The target is a bacterial Immunity protein 63 domain-containing protein.

Target sequence: MPDFTRDEILLRACKALVYNFANQVEEGRDVVHTRTFNYFLHPEDRYVYYGASVSVTDETKNHPEHAVPCAVLINECFRLLKEDKLSHDQIAHLLKKHWKIVRITKEESKKLDFELGYKSKMPDGWSFEEGDTFERFKLGKSS

Starting minibinder: QRRRVLRLMRELRAEIGDDPFMRLIFRSFLAGFEDDGDDDAFDSEDDLEASLREFRSFLRSYRRYAQ

All structures and changes in binding described here are computed predictions, not measurements.

## Variant 1: Ser61Ala

Ser61, in the binder's third helix, packs against the target's Tyr19 and Asn20 and hydrogen-bonds to Asn20 and Asn23. Swapping it for alanine is predicted to improve binding, and the variant becomes the reference.

Ala61 keeps the packing without the hydrogen bonds, while binder Arg64 now reaches the target's Asn23 and Glu26. A small, helix-favoring side chain probably suits this spot better than a hydroxyl.

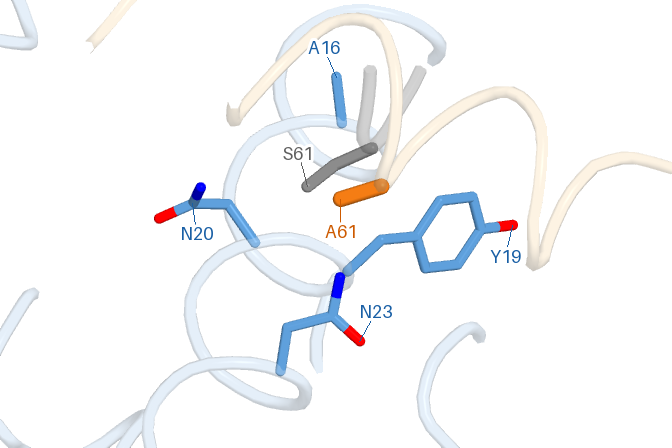
Ser61Ala, with the old side chain gray, the new one orange, and target Ala16, Tyr19, Asn20 and Asn23 blue. Throughout, dashed lines are the polar contacts of just the one model drawn; some don't hold up in repeat predictions, and the text doesn't count them.

## Variant 2: Ser28Ile, Gly32Ile, Ala61Ile, Tyr65Val

In the second helix, Ser28 hydrogen-bonds to the backbone of target His42, and Gly32 grazes Tyr39 and His42. Ala61 rests on target Tyr19 and Asn20, and Tyr65 contacts Tyr19, Ala22, Asn23 and His88.

The variant ranks far lower, with no reliable binding arrangement. Isoleucine may crowd sites that held small residues, but the four swaps cannot be separated.

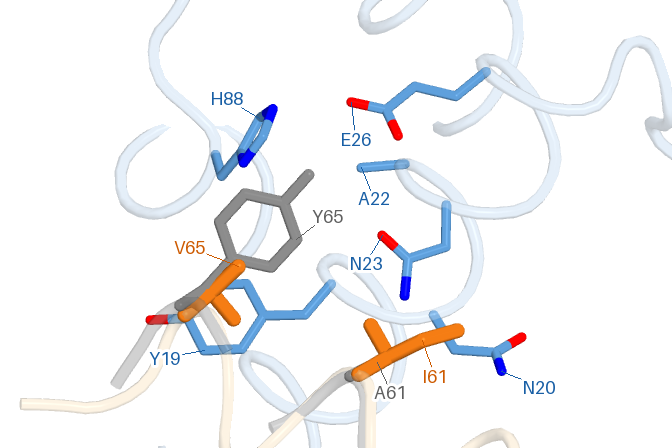
Tyr65Val and Ala61Ile overlaid on the reference pose, near target Tyr19, Asn20, Asn23 and His88.

## Variant 3: Ser28Ala, Phe33Tyr, Glu54Asp, Arg64Thr

Ser28 bonds to the target's His42 backbone, Phe33 lies against its Tyr39, and Glu54 brushes its Thr36. Arg64 hydrogen-bonds to target Asn23 and forms a salt bridge with Glu26.

Predicted affinity is much lower, and the binder's placement becomes uncertain. Losing the polar links at positions 28 and 64 may contribute.

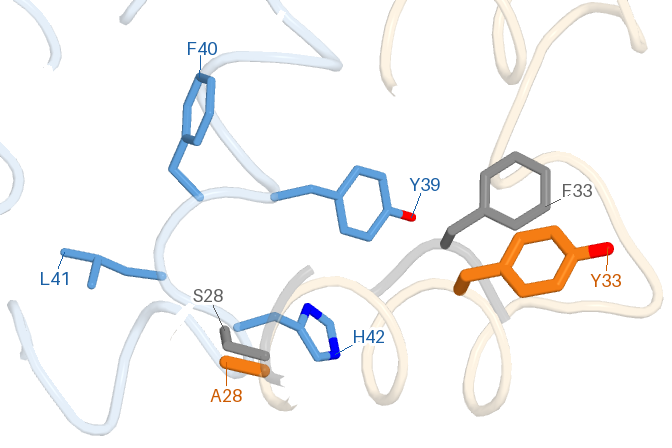
Ser28Ala and Phe33Tyr beside target Tyr39, Phe40, Leu41 and His42.

## Variant 4: Phe21Tyr, Ala61Gly, Tyr65Gln, Ala66Glu

Phe21, in the second helix, packs against target Phe4, Arg12 and Ala13. Ala61 and Tyr65 both lean on target Tyr19, which Ala66, just past the third helix, only skims.

These swaps are predicted to impair binding severely and leave no trustworthy pose. Possible causes include a hydroxyl in a greasy site, a helix loosened by glycine and a lost aromatic ring.

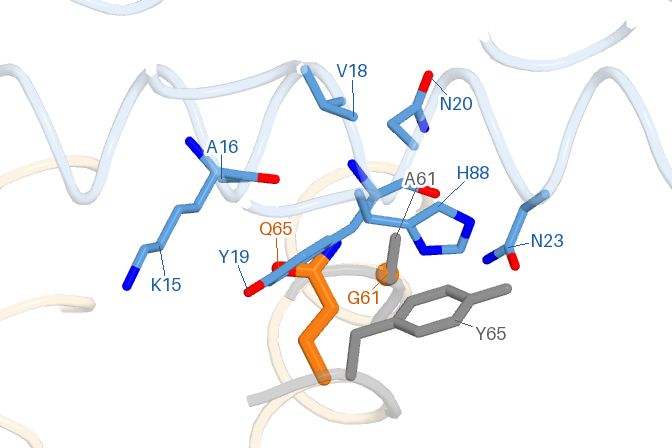
Tyr65Gln and Ala61Gly superimposed on the reference pose, with target Tyr19, Asn20, Asn23 and His88.

## Variant 5: Tyr62Ser

Tyr62, in the third helix, covers the target's Ala16 and Tyr19. With serine here, the design ranks much lower and finds no dependable position on the target.

Serine retains a hydroxyl, so the ring's size and nonpolar surface are probably what matter.

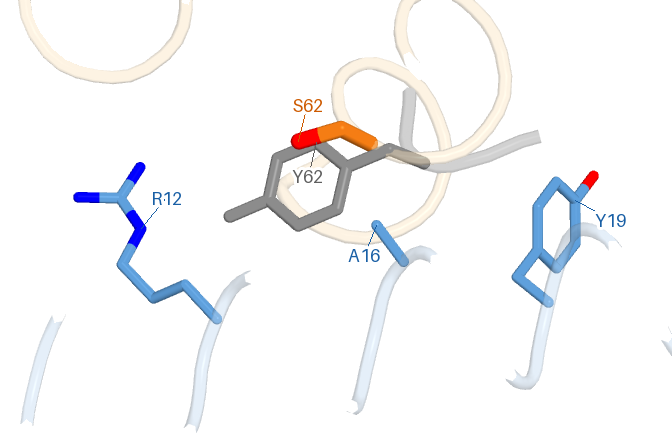
Tyr62Ser next to target Arg12, Ala16 and Tyr19.

## Variant 6: Asp40Ser

Asp40, in the loop between the second and third helices, forms a salt bridge with target Arg35. The swap leaves predicted affinity essentially unchanged, and the reference stays.

Ser40 makes no lasting contact with the target. A salt bridge from a loop may be worth little because water competes for both charges.

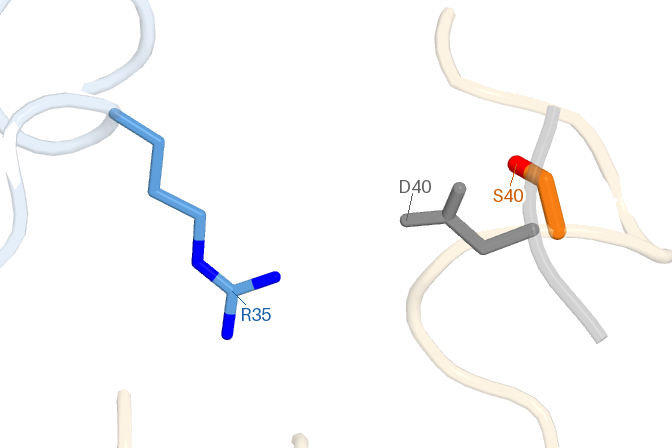
Asp40Ser and target Arg35.

## Variant 7: Asp35Phe

Asp35, in the same loop, packs against and hydrogen-bonds to target His42. Phenylalanine is predicted to impair binding.

The new ring finds no steady partner and the binder shifts. Its Asp36 loses target Tyr39, and its Tyr62 loses Tyr19. Hydrophobic bulk seems unhelpful without a surface to bury it against.

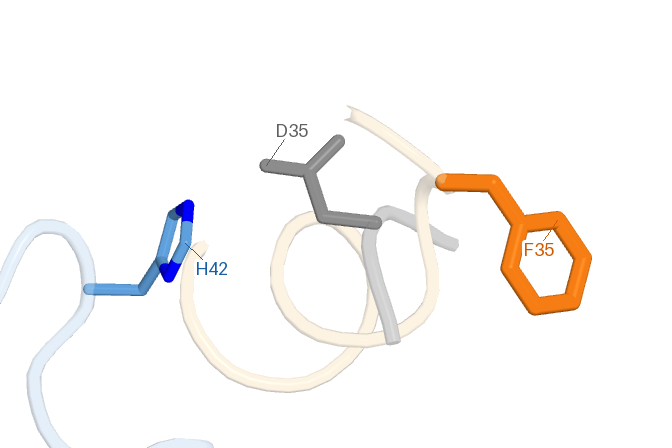
Asp35Phe and target His42.

## Variant 8: Arg64His

Arg64 reaches from the third helix to the target's Asn23 and Glu26. The histidine variant ranks lower.

His64 holds neither partner, and binder Asp36 also lets go of target Tyr39. Shorter and mostly uncharged, histidine is probably a poor match for the glutamate.

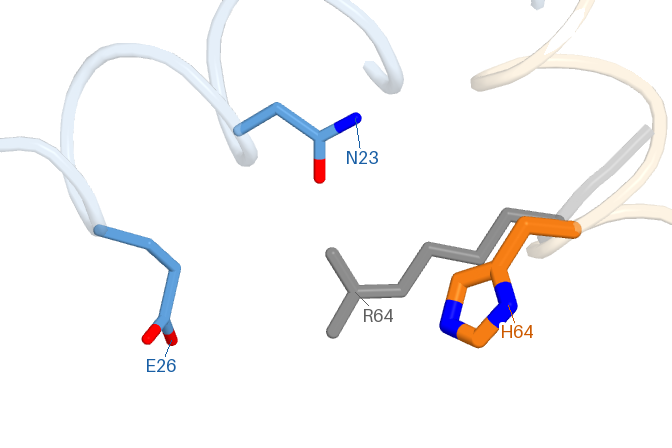
Arg64His facing target Asn23 and Glu26.

## Variant 9: Phe58Ile

Phe58, midway along the third helix, sits against target Leu17, Asn20, Thr36 and Phe40. Predicted affinity is higher with isoleucine, which is carried into the new reference.

Ile58 keeps Leu17, Asn20 and Phe40 and adds Ala16. Binder Glu54 takes over Thr36, while Asp35 releases target His42. A more compact hydrophobic side chain may fit this patch better.

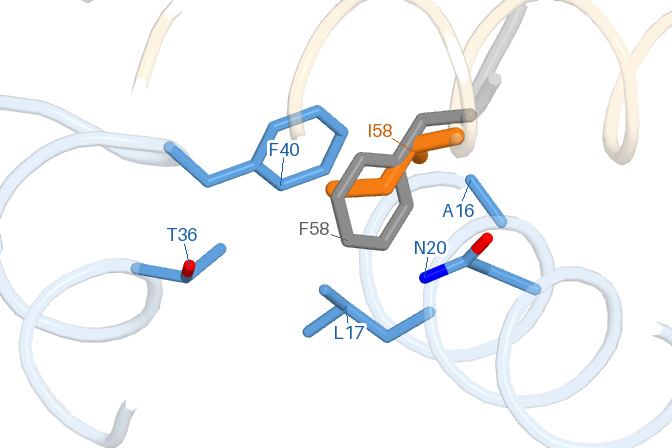
Phe58Ile among target Ala16, Leu17, Asn20, Thr36 and Phe40.

## Variant 10: Tyr62Ala

In the current reference, Tyr62 packs against target Ala16. Trimming it to alanine is predicted to impair binding greatly.

Ala62 still touches Ala16, and binder Asp35 regains target His42, so the contacts alone do not explain the drop. Since serine also ranks far lower, this position probably needs bulk.

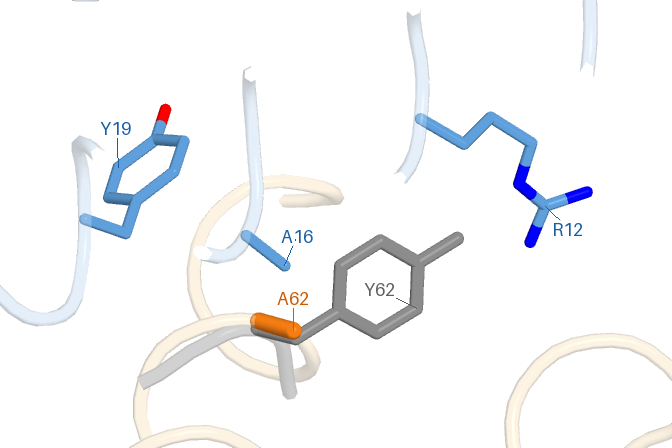
Tyr62Ala near target Arg12, Ala16 and Tyr19.

## Variant 11: Ile25Met, Phe29Leu, Ala41Tyr, Ser51Ala

On the second helix, Ile25 packs against target Phe40, and Phe29 against Tyr39. Loop residue Ala41 just reaches that tyrosine, while third-helix Ser51 has no regular partner. The variant ranks higher, and all four swaps enter the reference.

Met25 stays on Phe40, Leu29 moves to target Thr36, Ala51 lightly touches His33 and Thr36, and Tyr41 makes no consistent contact. Flexible aliphatic chains may fit this surface better, though no swap can be credited individually.

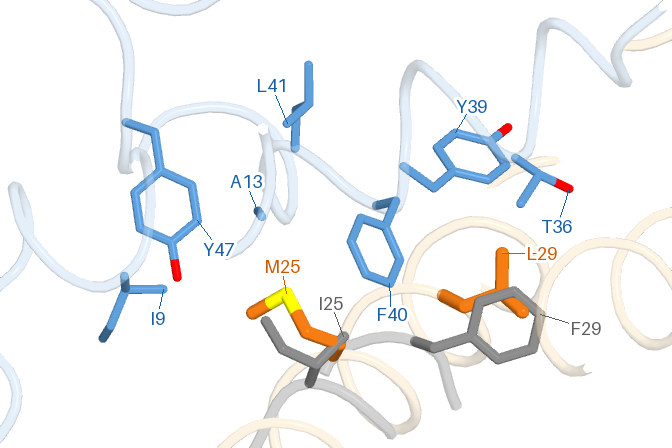
Ile25Met and Phe29Leu with target Thr36, Tyr39, Phe40 and Leu41.

## Variant 12: Asp36Asn, Ala51Trp, Phe55Ile, Tyr65Asp

Loop residue Asp36 pairs with target Arg35 and hydrogen-bonds to Tyr39, and Ala51 grazes His33 and Thr36. In the third helix, Phe55 packs against target Phe40, and Tyr65 against Tyr19 and His88. Predicted affinity falls far below that of the reference.

Asn36 only brushes target Asn38, Trp51 and Ile55 have no stable partners, and Asp65 lies against Lys15 instead. The lost aromatic packing and salt bridge may both contribute.

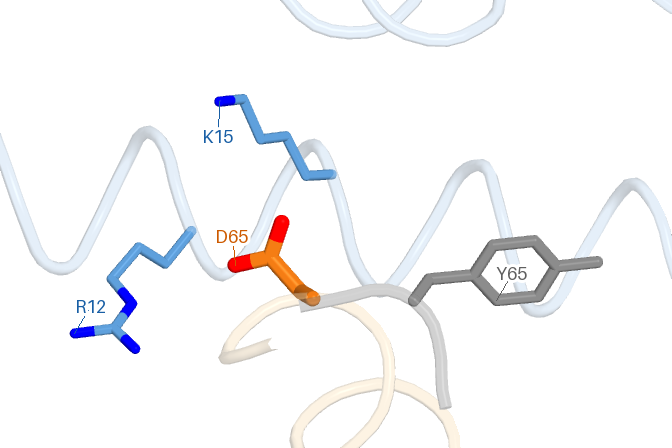
Tyr65Asp near target Arg12 and Lys15, with the old binder overlaid on the new pose.

## Variant 13: Gly32Phe

Gly32, in the second helix, makes glancing contact with target Tyr39. Phenylalanine here ranks far lower, and no convincing complex emerges.

There is probably no room for a ring. A position with little contact is not necessarily an empty pocket.

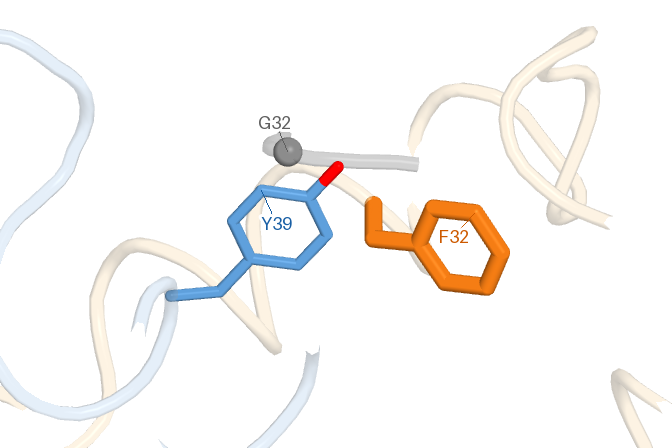
Gly32Phe placed on the reference pose beside target Tyr39.

## Variant 14: Tyr65His

Tyr65 lies against the target's Tyr19 and His88. The histidine variant ranks about level with the reference and is not kept.

His65 packs against Tyr19 and hydrogen-bonds to it, but loses His88, and binder Arg64 loses target Asn23 and Glu26. The new bond may offset these losses.

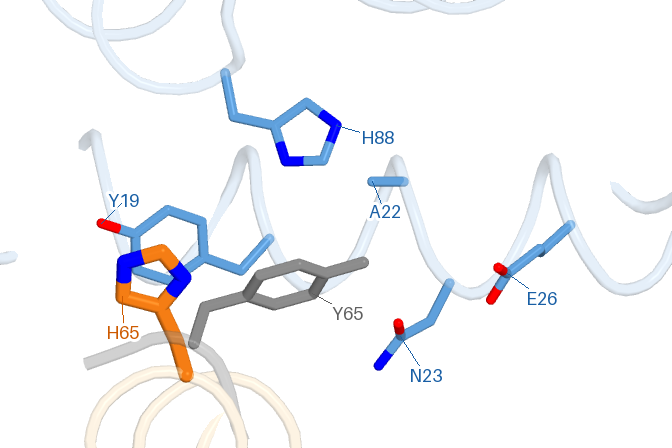
Tyr65His with target Tyr19, Ala22, Asn23, Glu26 and His88.

## Variant 15: Glu54Thr

Glu54, in the third helix, hydrogen-bonds to target Asn20 and packs against His33 and Thr36. Threonine is predicted to improve binding and joins the reference.

Thr54 packs against Thr36 and Tyr39 as the binder shifts. Binder Phe21 gains target Ile9 and Phe40, and Met22 also reaches Phe40. Meanwhile, binder Phe33 and Asp36 leave Tyr39, and Leu29 leaves Thr36. The shorter, uncharged side chain may let the helices settle onto the hydrophobic surface.

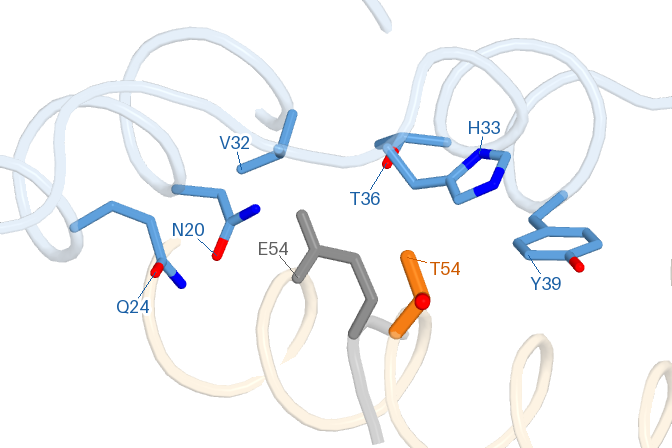
Glu54Thr near target Asn20, His33, Thr36 and Tyr39.

## Variant 16: Phe21Leu, Leu29Ala, Ile58Leu, Tyr65Glu

Phe21 now contacts target Phe4, Ile9, Arg12, Ala13 and Phe40. Leu29 rests on target Tyr39, and Ile58 on Ala16, Asn20 and Phe40. Tyr65 packs against target Tyr19, Ala22 and His88 and hydrogen-bonds to Glu26.

Predicted affinity is far lower, with no well-defined pose. Reduced hydrophobic packing and a negative charge near Glu26 are plausible causes, but neither is isolated.

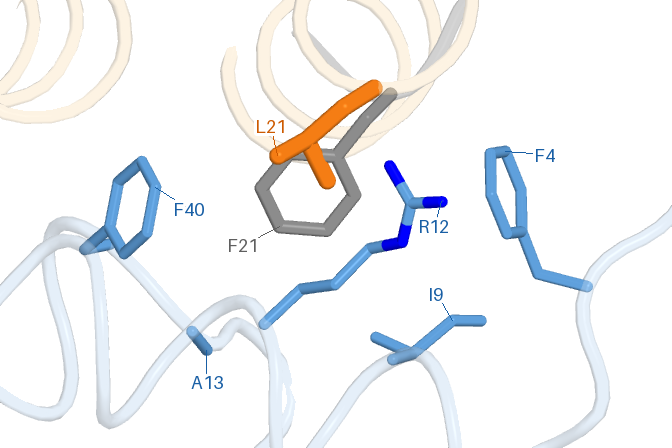
Phe21Leu overlaid on the reference pose, among target Phe4, Ile9, Arg12, Ala13 and Phe40.

## What the target wants

The best design is variant 15, which ranks far higher than the start and has a confidently predicted interface. It carries Ile25Met, Phe29Leu, Ala41Tyr, Ser51Ala, Glu54Thr, Phe58Ile and Ser61Ala.

Final sequence: QRRRVLRLMRELRAEIGDDPFMRLMFRSLLAGFEDDGDDDYFDSEDDLEAALRTFRSILRAYRRYAQ

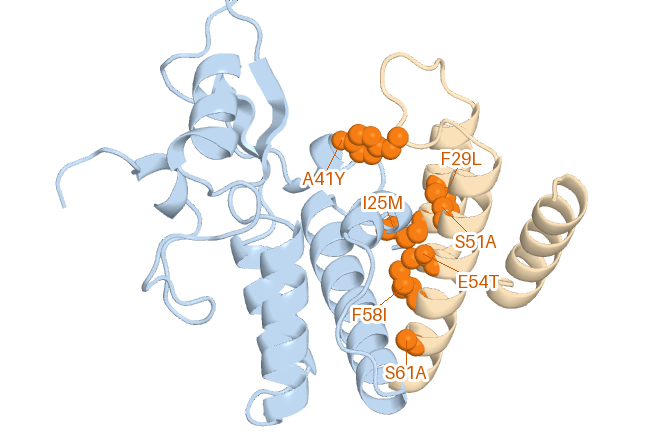
The final complex, with the target pale blue, the binder pale orange and side chains changed from the start as orange spheres.

The predictions favor hydrophobic packing from the binder's second and third helices. Phe21, Met22, Met25, Phe55 and Ile58 gather around target Phe40, while Leu29, Ala51 and Thr54 meet target Tyr39. Single swaps support compact, uncharged residues at binder positions 54, 58 and 61: threonine, isoleucine and alanine.

Around target Ala16 and Tyr19, they favor a large ring at binder position 62, and tyrosine or histidine at 65. Position 64 does better with arginine, which reaches target Asn23 and Glu26, than with histidine. The salt bridge from binder Asp40 appears dispensable.

The predictions argue against shrinking Tyr62 or placing phenylalanine at binder position 32 or 35. Keeping Phe21 and Phe55 also looks prudent, although they were only changed alongside other residues.